Shaping a minibinder against a PRD domain-containing protein

A methionine, with its long, flexible, sulfur-containing side chain, sits on a helix in the binding site of the target, a PRD domain-containing protein from Helcococcus kunzii. It shares the site with aliphatic residues, histidines, a tyrosine and several charged groups.

The target sequence is: MMKERLEILLNSGVITQDIYDYSYKIYKKYFEKEEFNKDKVNIFITHLAMSLKRINEGDIIDKLDEDVYTQVKNSEVFYEALRFSKMIVNDLDVDIPNNEEEYLILHLGNILLERK

The starting binder, 93 residues long, is: MGKVEKYAEIILKLAKAGNYNEALRFLWKKVPPKLRISVAKRVIDELKSEGDKSEEIKKFIEQVEILKEVAGLSYFYYKGYKFSDFFKFSLNQ

The predicted pose of the binder on its target:
């Protein structure tokens, strides 16, 4: 299922092999054996792959809305989401700009709020 | 016929000929980024409106849905997001 999703992106030319490998590695390490909501995990891993693509291409997106991120910081899951994000970013060995990391934290917080 | 319809017809022709990967590559590489969501939606709607569908076409519809989702992610987060939508999105998924 996750492998098939990433293969579609790879074979369609959306992502490169390196991004496929990084994204699948993160999925297997942190998500595959956990009881997280599968749809939310699919969204996060797809977002991670697209984030890595943008970073590799030097494509800069708008910063996450300040009011939205303030609400994320005030949520009960913020520090867990922040720690989770730092672990993932460290495993990628890629410099993740702050504007991209804020979106990762948002999606990880979304997963943590909705754990099964 | 507009540009969205012309692109969708090319993709449908490729899919009906069994050239599924070519159809997906066309959607991503040849369709302008601003039209990808509309073209993907048109392809999906046309195929779903048909009667009995082969398993290959059903799988192809799922693949186009994934590319449409990815195209939406590329544009959706450019616009920012309200926190109320964040919680609503979490509860509804």
């Amino acid at each position: 299922m996750m492998k098939e999703r990433l293969e579609i992106l790879l074979n369609s030319g959306v992502i490169t092999q390196d991004i496929y490998d990084y994204s699948y590695k993160i999925y297997k390490k942190y998500f595959e054996k956990e009881e997280f909501n599968k749809d939310k995990v699919n969204i996060f891993i797809t977002h991670l792959a697209m984030s890595l693509k943008r970073i590799n291409e030097g494509d800069i997106i708008d910063k996450l809305d300040e009011d939205v991120y303030t609400q994320v910081k005030n949520s009960e899951v913020f520090y867990e989401a922040l720690r989770f994000s730092k672990m993932i970013v460290n495993d990628l060995d890629v410099d993740i700009p702050n504007n991209e990391e804020e979106y990762l934290i948002l999606h990880l917080g979304n997963i943590l709020l909705e754990r099964k | 016929m507009g540009k969205v319809e012309k692109y969708a017809e090319i993709i449908l022709k490729l899919a009906k000929a069994g050239n599924y990967n070519e159809a997906l590559r066309f959607l991503w590489k040849k369709v302008p980024p601003k039209l990808r969501i509309s073209v993907a939606k048109r392809v999906i709607d046309e195929l779903k409106s048909e009667g009995d569908k082969s398993e290959e076409i059903k799988k192809f519809i799922e693949q186009v849905e994934i590319l449409k989702e990815v195209a939406g992610l590329s544009y959706f987060y450019y616009k920012g997001y309200k926190f109320s939508d964040f919680f609503k999105f979490s509860l509804n998924q």

Every structure and effect described here is a computed prediction, and none has been measured in the laboratory.

At the start, binder helix 2 lies against target N11 through V14, helix 4 reaches from target R5 to the methionine, M50, and helix 5 meets target L106 and N110. All mutations are in the binder, and each variant is built on, and compared with, the best design so far.

The first variant is E69→Q + S90→L. E69, in helix 4, forms a salt bridge with target R5, and S90, in helix 5, hydrogen bonds to target N110. Predicted binding improves, and both mutations are kept. Q69 holds R5 through a neutral hydrogen bond, L90 only grazes N110, and binder L73 gains contact with target M50. The charge pair seems dispensable, although neither mutation can be credited alone.

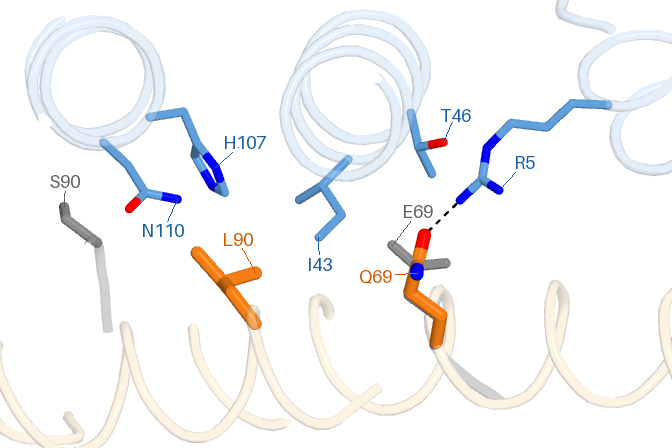
E69→Q + S90→L near target R5, N110 and H107, with the old binder laid onto the new pose, old side chains gray, new ones orange and target residues blue. In every panel, a dashed line is a polar contact in that particular model; the discussion ignores those that don't recur across predictions.

In R25→T + V70→A + S74→Q, the original R25 rests on target S12 and V70 on target M50, which S74 only brushes. This variant is predicted to be a stronger binder and is carried forward. T25 and A70 make only light contact, while Q74 and binder W28 settle against M50 and binder I66 meets target L9. A smaller residue at 70 may let its neighbors close around the methionine.

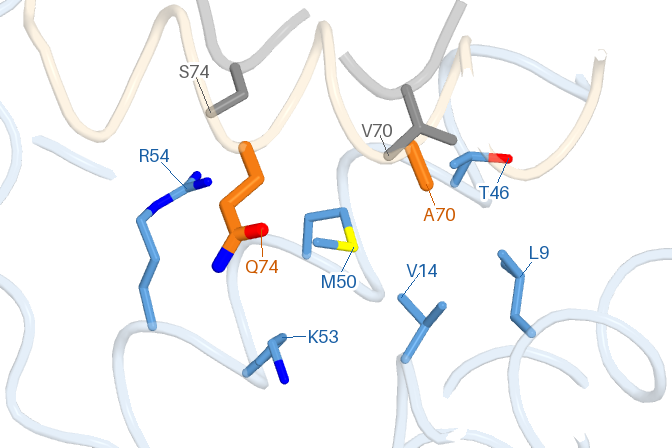
V70→A + S74→Q near target L9, V14, T46 and M50.

L73→H replaces a helix 4 leucine lying against target T46 and H47. In the model, it leaves the binder worse at binding, so leucine stays. Histidine keeps those contacts, also touches target I43 and M50, and has a backbone hydrogen bond to target R54. The contacts do not explain the loss, though the rigid polar ring may fit awkwardly.

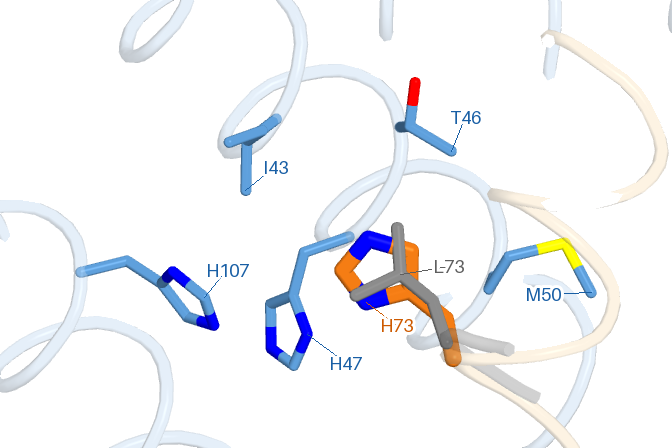
L73→H among target I43, T46, H47 and M50.

Next comes L24→S + Y77→L + L90→S. L24 lightly touches target I8 and S12, and L90 target H107. Y77, in the loop after helix 4, hydrogen bonds to target H47 and lies against it, R54, I61 and Y103. Predicted affinity goes down, and the variant is dropped. S24 bonds to S12, L77 retains only I61, and S90 has no lasting partner. Lost nonpolar contact is a plausible cause, but it cannot be assigned to one position.

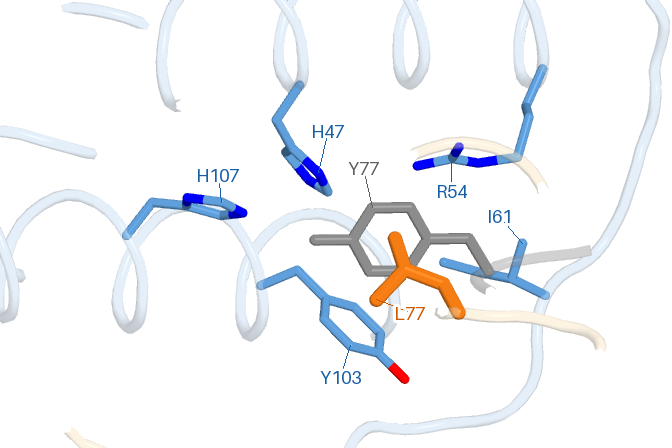
Y77→L near target H47, R54, I61 and Y103.

L73→N again replaces the leucine on target T46 and H47. If you make this mutation, modelled binding stays put, and L73 is retained. Asparagine hydrogen bonds to H47, touches target M50 and has a backbone bond to target R54. Its bond to H47 may repay the cost of burying an amide, so polarity alone is unlikely to explain the histidine result.

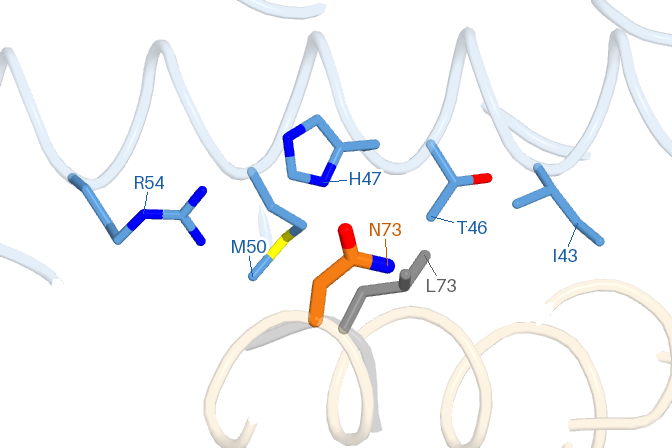
L73→N near target T46, H47, M50 and R54.

T25→D + W28→I alters helix 2, where T25 skims target N11 and S12 and W28 spans target V14 and M50. The prediction is a large impairment, and the pair is discarded. D25 makes no stable contact, and I28 reaches V14 but not M50, although binder A70 now meets the methionine. Losing the broad indole ring probably matters, but the added charge may contribute.

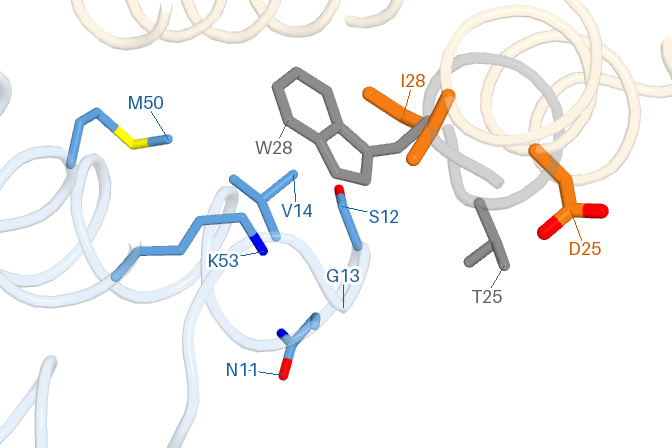
T25→D + W28→I near target N11, S12, V14 and M50.

In L24→T + F87→Q + Q93→Y, L24 starts in light contact with target I8 and S12, F87 leans on target L106, and Q93 has no regular partner. Computed binding deteriorates, and none is kept. T24 hydrogen bonds to S12, while Q87 and Y93 hold nothing steadily. Binder Y78 picks up target D59 and I61, apparently too little to offset the removal of hydrophobic side chains at 24 and 87.

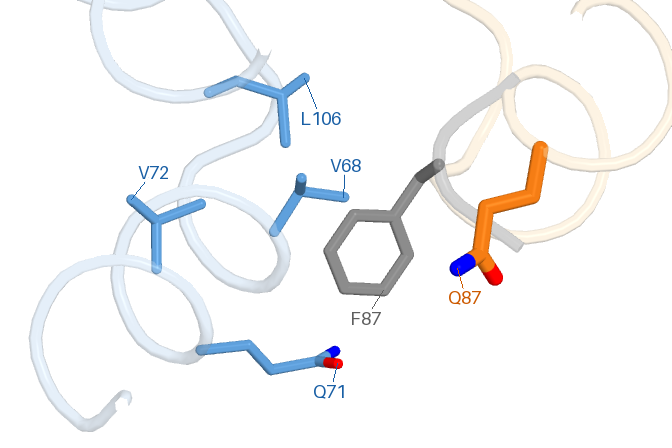
F87→Q near target V68, Q71, V72 and L106.

Y77→W + G80→R changes the loop tyrosine that contacts target H47, R54, I61 and Y103, and a glycine with no lasting contact. The variant is predicted to be an equivalent binder and is not adopted. Neither new residue engages the target steadily. The contacts do not account for this tolerance, and Y77 may contribute less than its position suggests.

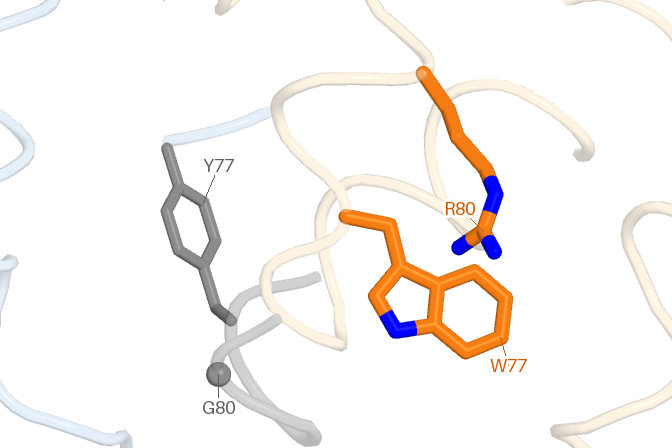
Y77→W + G80→R, with the old binder laid onto the new pose and no target residue close enough to draw.

Y77→F + Y78→M removes the hydroxyl from that same tyrosine and replaces its neighbor, which grazes target D59. The binder appears worse at binding in the model, so both tyrosines stay. F77 still meets target H47, I61 and Y103 but loses the hydrogen bond and R54, and M78 has no steady partner. Since the previous variant tolerates losing the contacts at 77, suspicion falls on position 78.

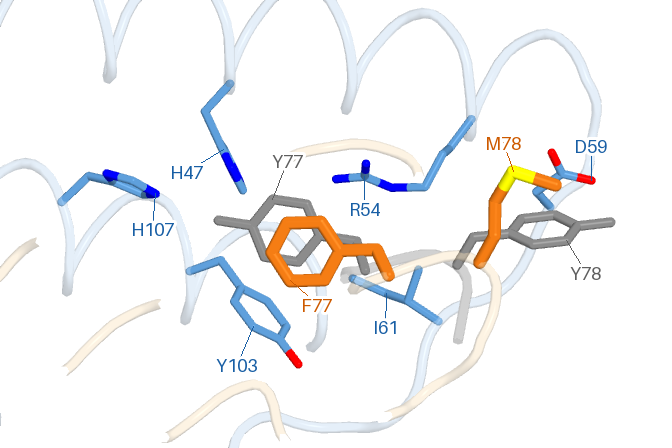
Y77→F + Y78→M near target H47, D59, I61 and Y103.

I66→L + Y77→F pairs the same loop mutation with a change to the helix 4 isoleucine on target R5, I8 and L9. Predicted affinity stays about the same, and the best design so far stands. L66 keeps those partners, and F77 touches target H47 and Y103. The pose shifts, bringing binder Y78 onto Y103 and taking binder F83 off target L106. The hydroxyl at 77 thus seems unnecessary in this setting.

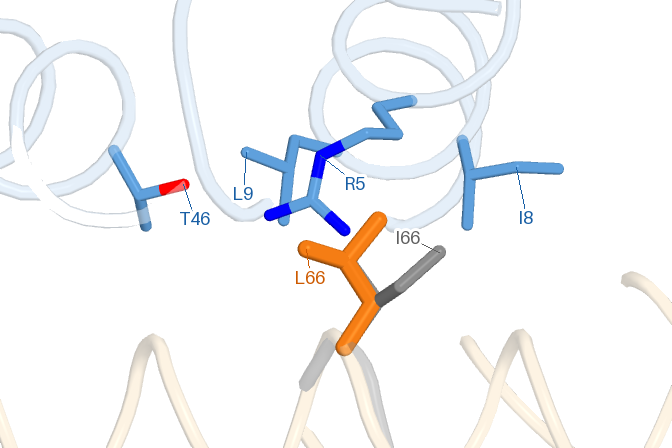
I66→L near target R5, I8, L9 and T46.

L67→A + A70→I redistributes bulk along helix 4, where L67 sits on target S12 and A70 lightly touches target L9, V14, T46 and M50. With these mutations, expected binding falls steeply, and they are rejected. The model finds no reliable bound arrangement, so new contacts cannot be read. Alanine may leave a cavity at 67, isoleucine may crowd position 70, or both.

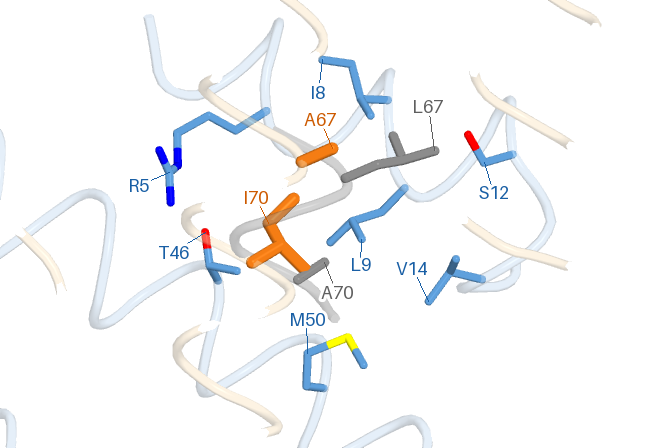
L67→A + A70→I near target L9, S12, V14 and M50.

L90→H exchanges a helix 5 leucine that just reaches target H107. The computed result is a probable wash, and leucine remains. Histidine makes no persistent contact, suggesting that this position contributes little at this stage.

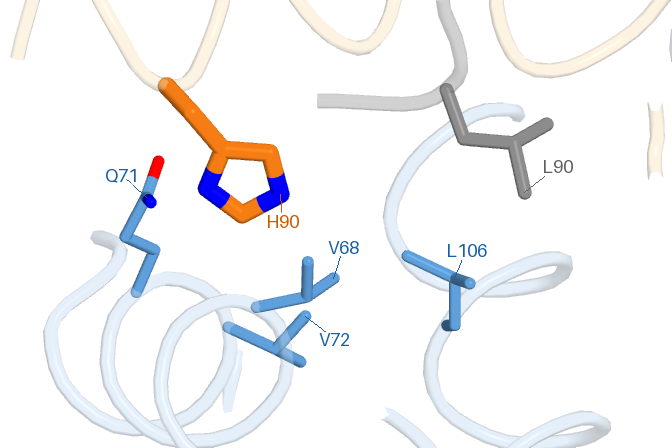
L90→H with target V68, Q71, V72 and L106, the old binder laid onto the new pose.

In N21→Q + F83→I, N21 of helix 2 brushes target N11 and S12, and F83 of helix 5 rests on target L106. Predicted binding improves, making this the best design so far. Q21 lies against N11 and hydrogen bonds to its backbone and to S12. I83 keeps L106, and binder L24 closes onto target I8. The extra methylene of glutamine plausibly brings its amide within bonding range, though the two mutations are not separated.

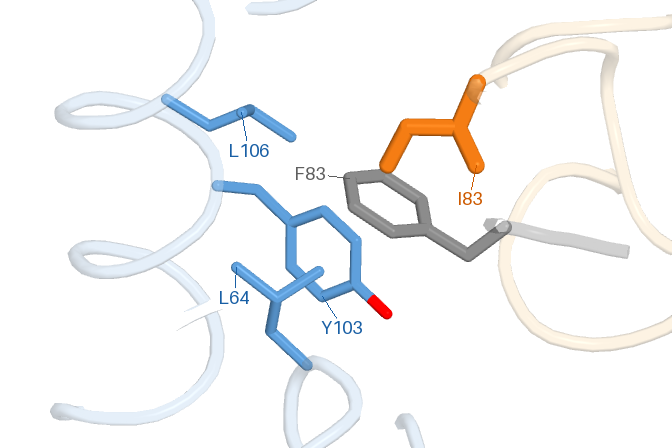
F83→I near target L64, Y103 and L106, with the old binder laid onto the new pose.

L67→D replaces the leucine that now covers target I8 and S12. The variant is predicted to be a far weaker binder and is abandoned. No dependable complex emerges. Burying a carboxylate beside an isoleucine is costly, and together with the earlier alanine variant this suggests that position 67 needs hydrophobic bulk.

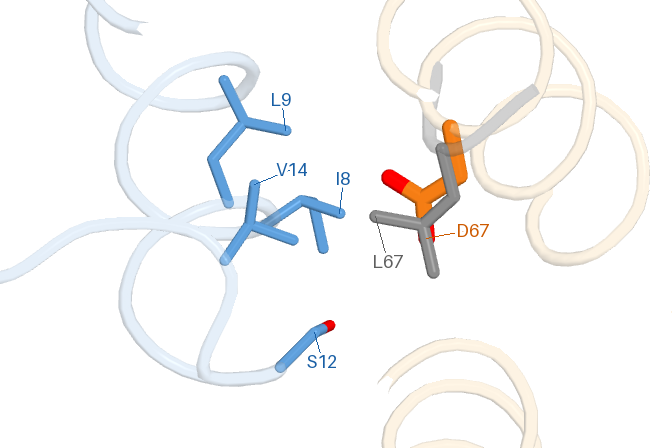
L67→D laid onto the earlier design's pose, near target I8, L9, S12 and V14.

F76→P changes a loop residue lying against target Y103. In the model it leaves the binder better at binding, and it is kept. Proline touches target I61 as well as Y103. Binder Y75 gains a hydrogen bond to target D59, and binder Y81 and I83 gain backbone bonds to target Q71, while I83 leaves L106. Proline restricts the backbone and may hold the loop in a shape that suits this surface.

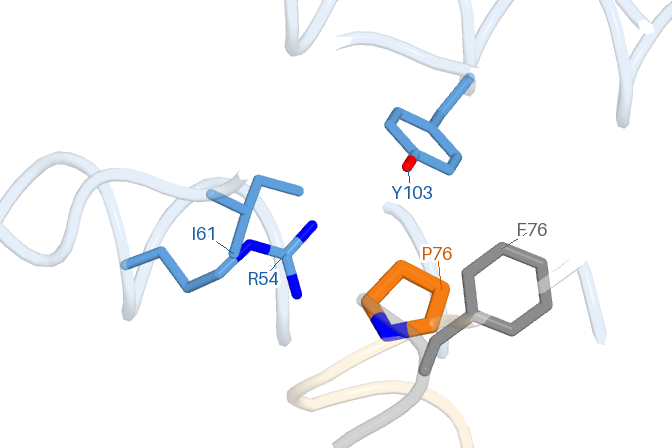
F76→P near target R54, I61 and Y103.

A70→S + Y78→K + Y81→L alters the alanine lightly touching target L9, V14, T46 and M50, and two loop tyrosines. Y78 now lies on target L64, Y103 and L106, and Y81 has its backbone bond to target Q71. Predicted affinity drops, and the variant is set aside. S70 sits much as alanine does, but K78 loses the hydrophobic patch and L81 only skims target V68. The bonds from binder Y75 and I83 also disappear, pointing to the loop as the likelier cause.

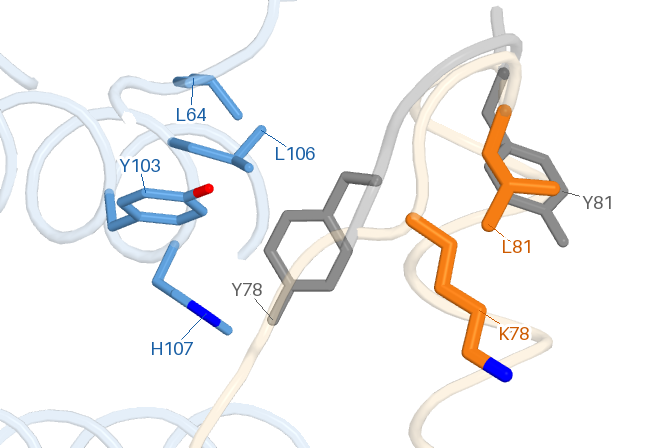
Y78→K + Y81→L near target L64, Y103, L106 and H107.

I83→L + L90→V + L91→I swaps aliphatic residues in helix 5. I83 contacts target Q71 and V72, L90 contacts target I43 and H107, and L91 grazes I43. If you make these changes, modelled binding holds level, and they are not carried forward. L83 keeps V72 and the backbone bond to Q71, V90 keeps I43, and I91 has no regular partner. Exact side-chain shape seems to matter little here.

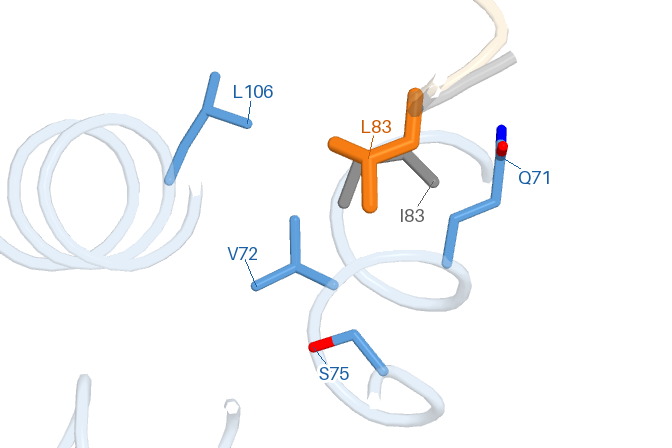
I83→L near target Q71, V72, S75 and L106.

In L24→P + Q69→Y, L24 starts against target I8, while Q69 hydrogen bonds to target R5 and touches target I43. A severe impairment is predicted, and neither mutation is kept. P24 only brushes target S12, Y69 keeps I43 but loses R5, and binder Q21 loses its packing on target N11 and its bond to S12. Proline probably distorts helix 2, although the lost arginine bond may share responsibility.

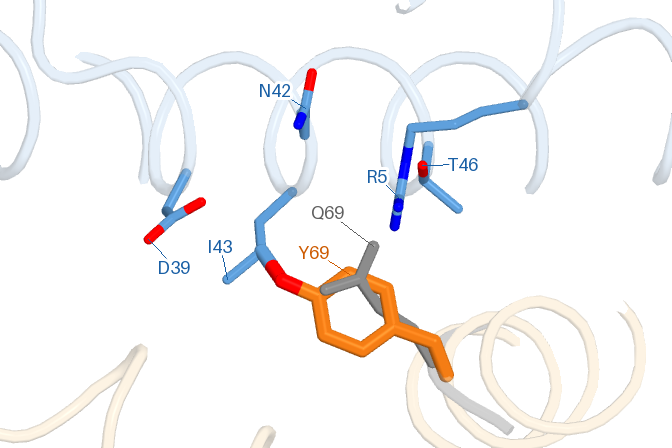
Q69→Y near target R5, N42, I43 and T46.

The best design overall carries N21→Q + R25→T + E69→Q + V70→A + S74→Q + F76→P + F83→I + S90→L. It is predicted to bind far better than the starting design, and its interface is modelled with confidence.

Its sequence is: MGKVEKYAEIILKLAKAGNYQEALTFLWKKVPPKLRISVAKRVIDELKSEGDKSEEIKKFIEQVEILKQAAGLQYPYYKGYKISDFFKFLLNQ

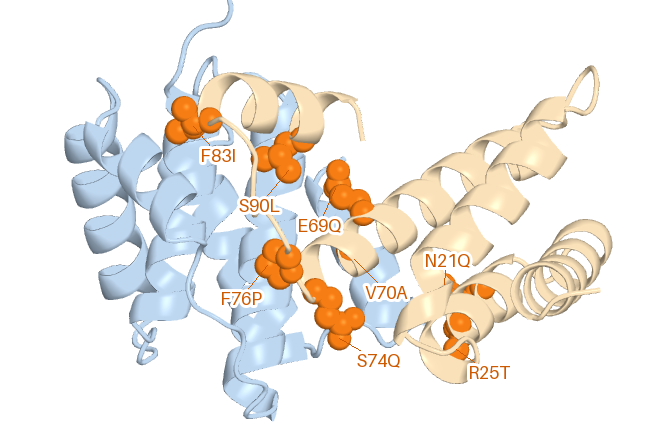
The whole final complex, with the target pale blue, the binder pale orange and side chains that differ from the start as orange spheres.

The predictions favor a binder that covers target I8, L9, S12, V14 and M50 with hydrophobic side chains. The clearest case is leucine at 67, supported by an aliphatic residue at 66 and, on the evidence of combined mutations, leucine at 24 and tryptophan at 28. A small residue at 70 with glutamine at 74 appears to suit the methionine. Position 73 accepts leucine or asparagine, and glutamines at 21 and 69 supply hydrogen bonds, the first to target N11 and S12 and the second to target R5.

In the binder loop, the predictions favor proline at 76 and tyrosine at 78 against target Y103 and its neighbors, with Y75 bonded to target D59 and backbone bonds from 81 and 83 to target Q71. Position 77 appears to tolerate other aromatic residues, and 83, 90 and 91 other aliphatic ones. The changes to avoid are aspartate at 67 and histidine at 73 and, less certainly, shrinking 28 or 67, enlarging 70, removing the rings at 78 or 87, and placing a polar residue or proline at 24.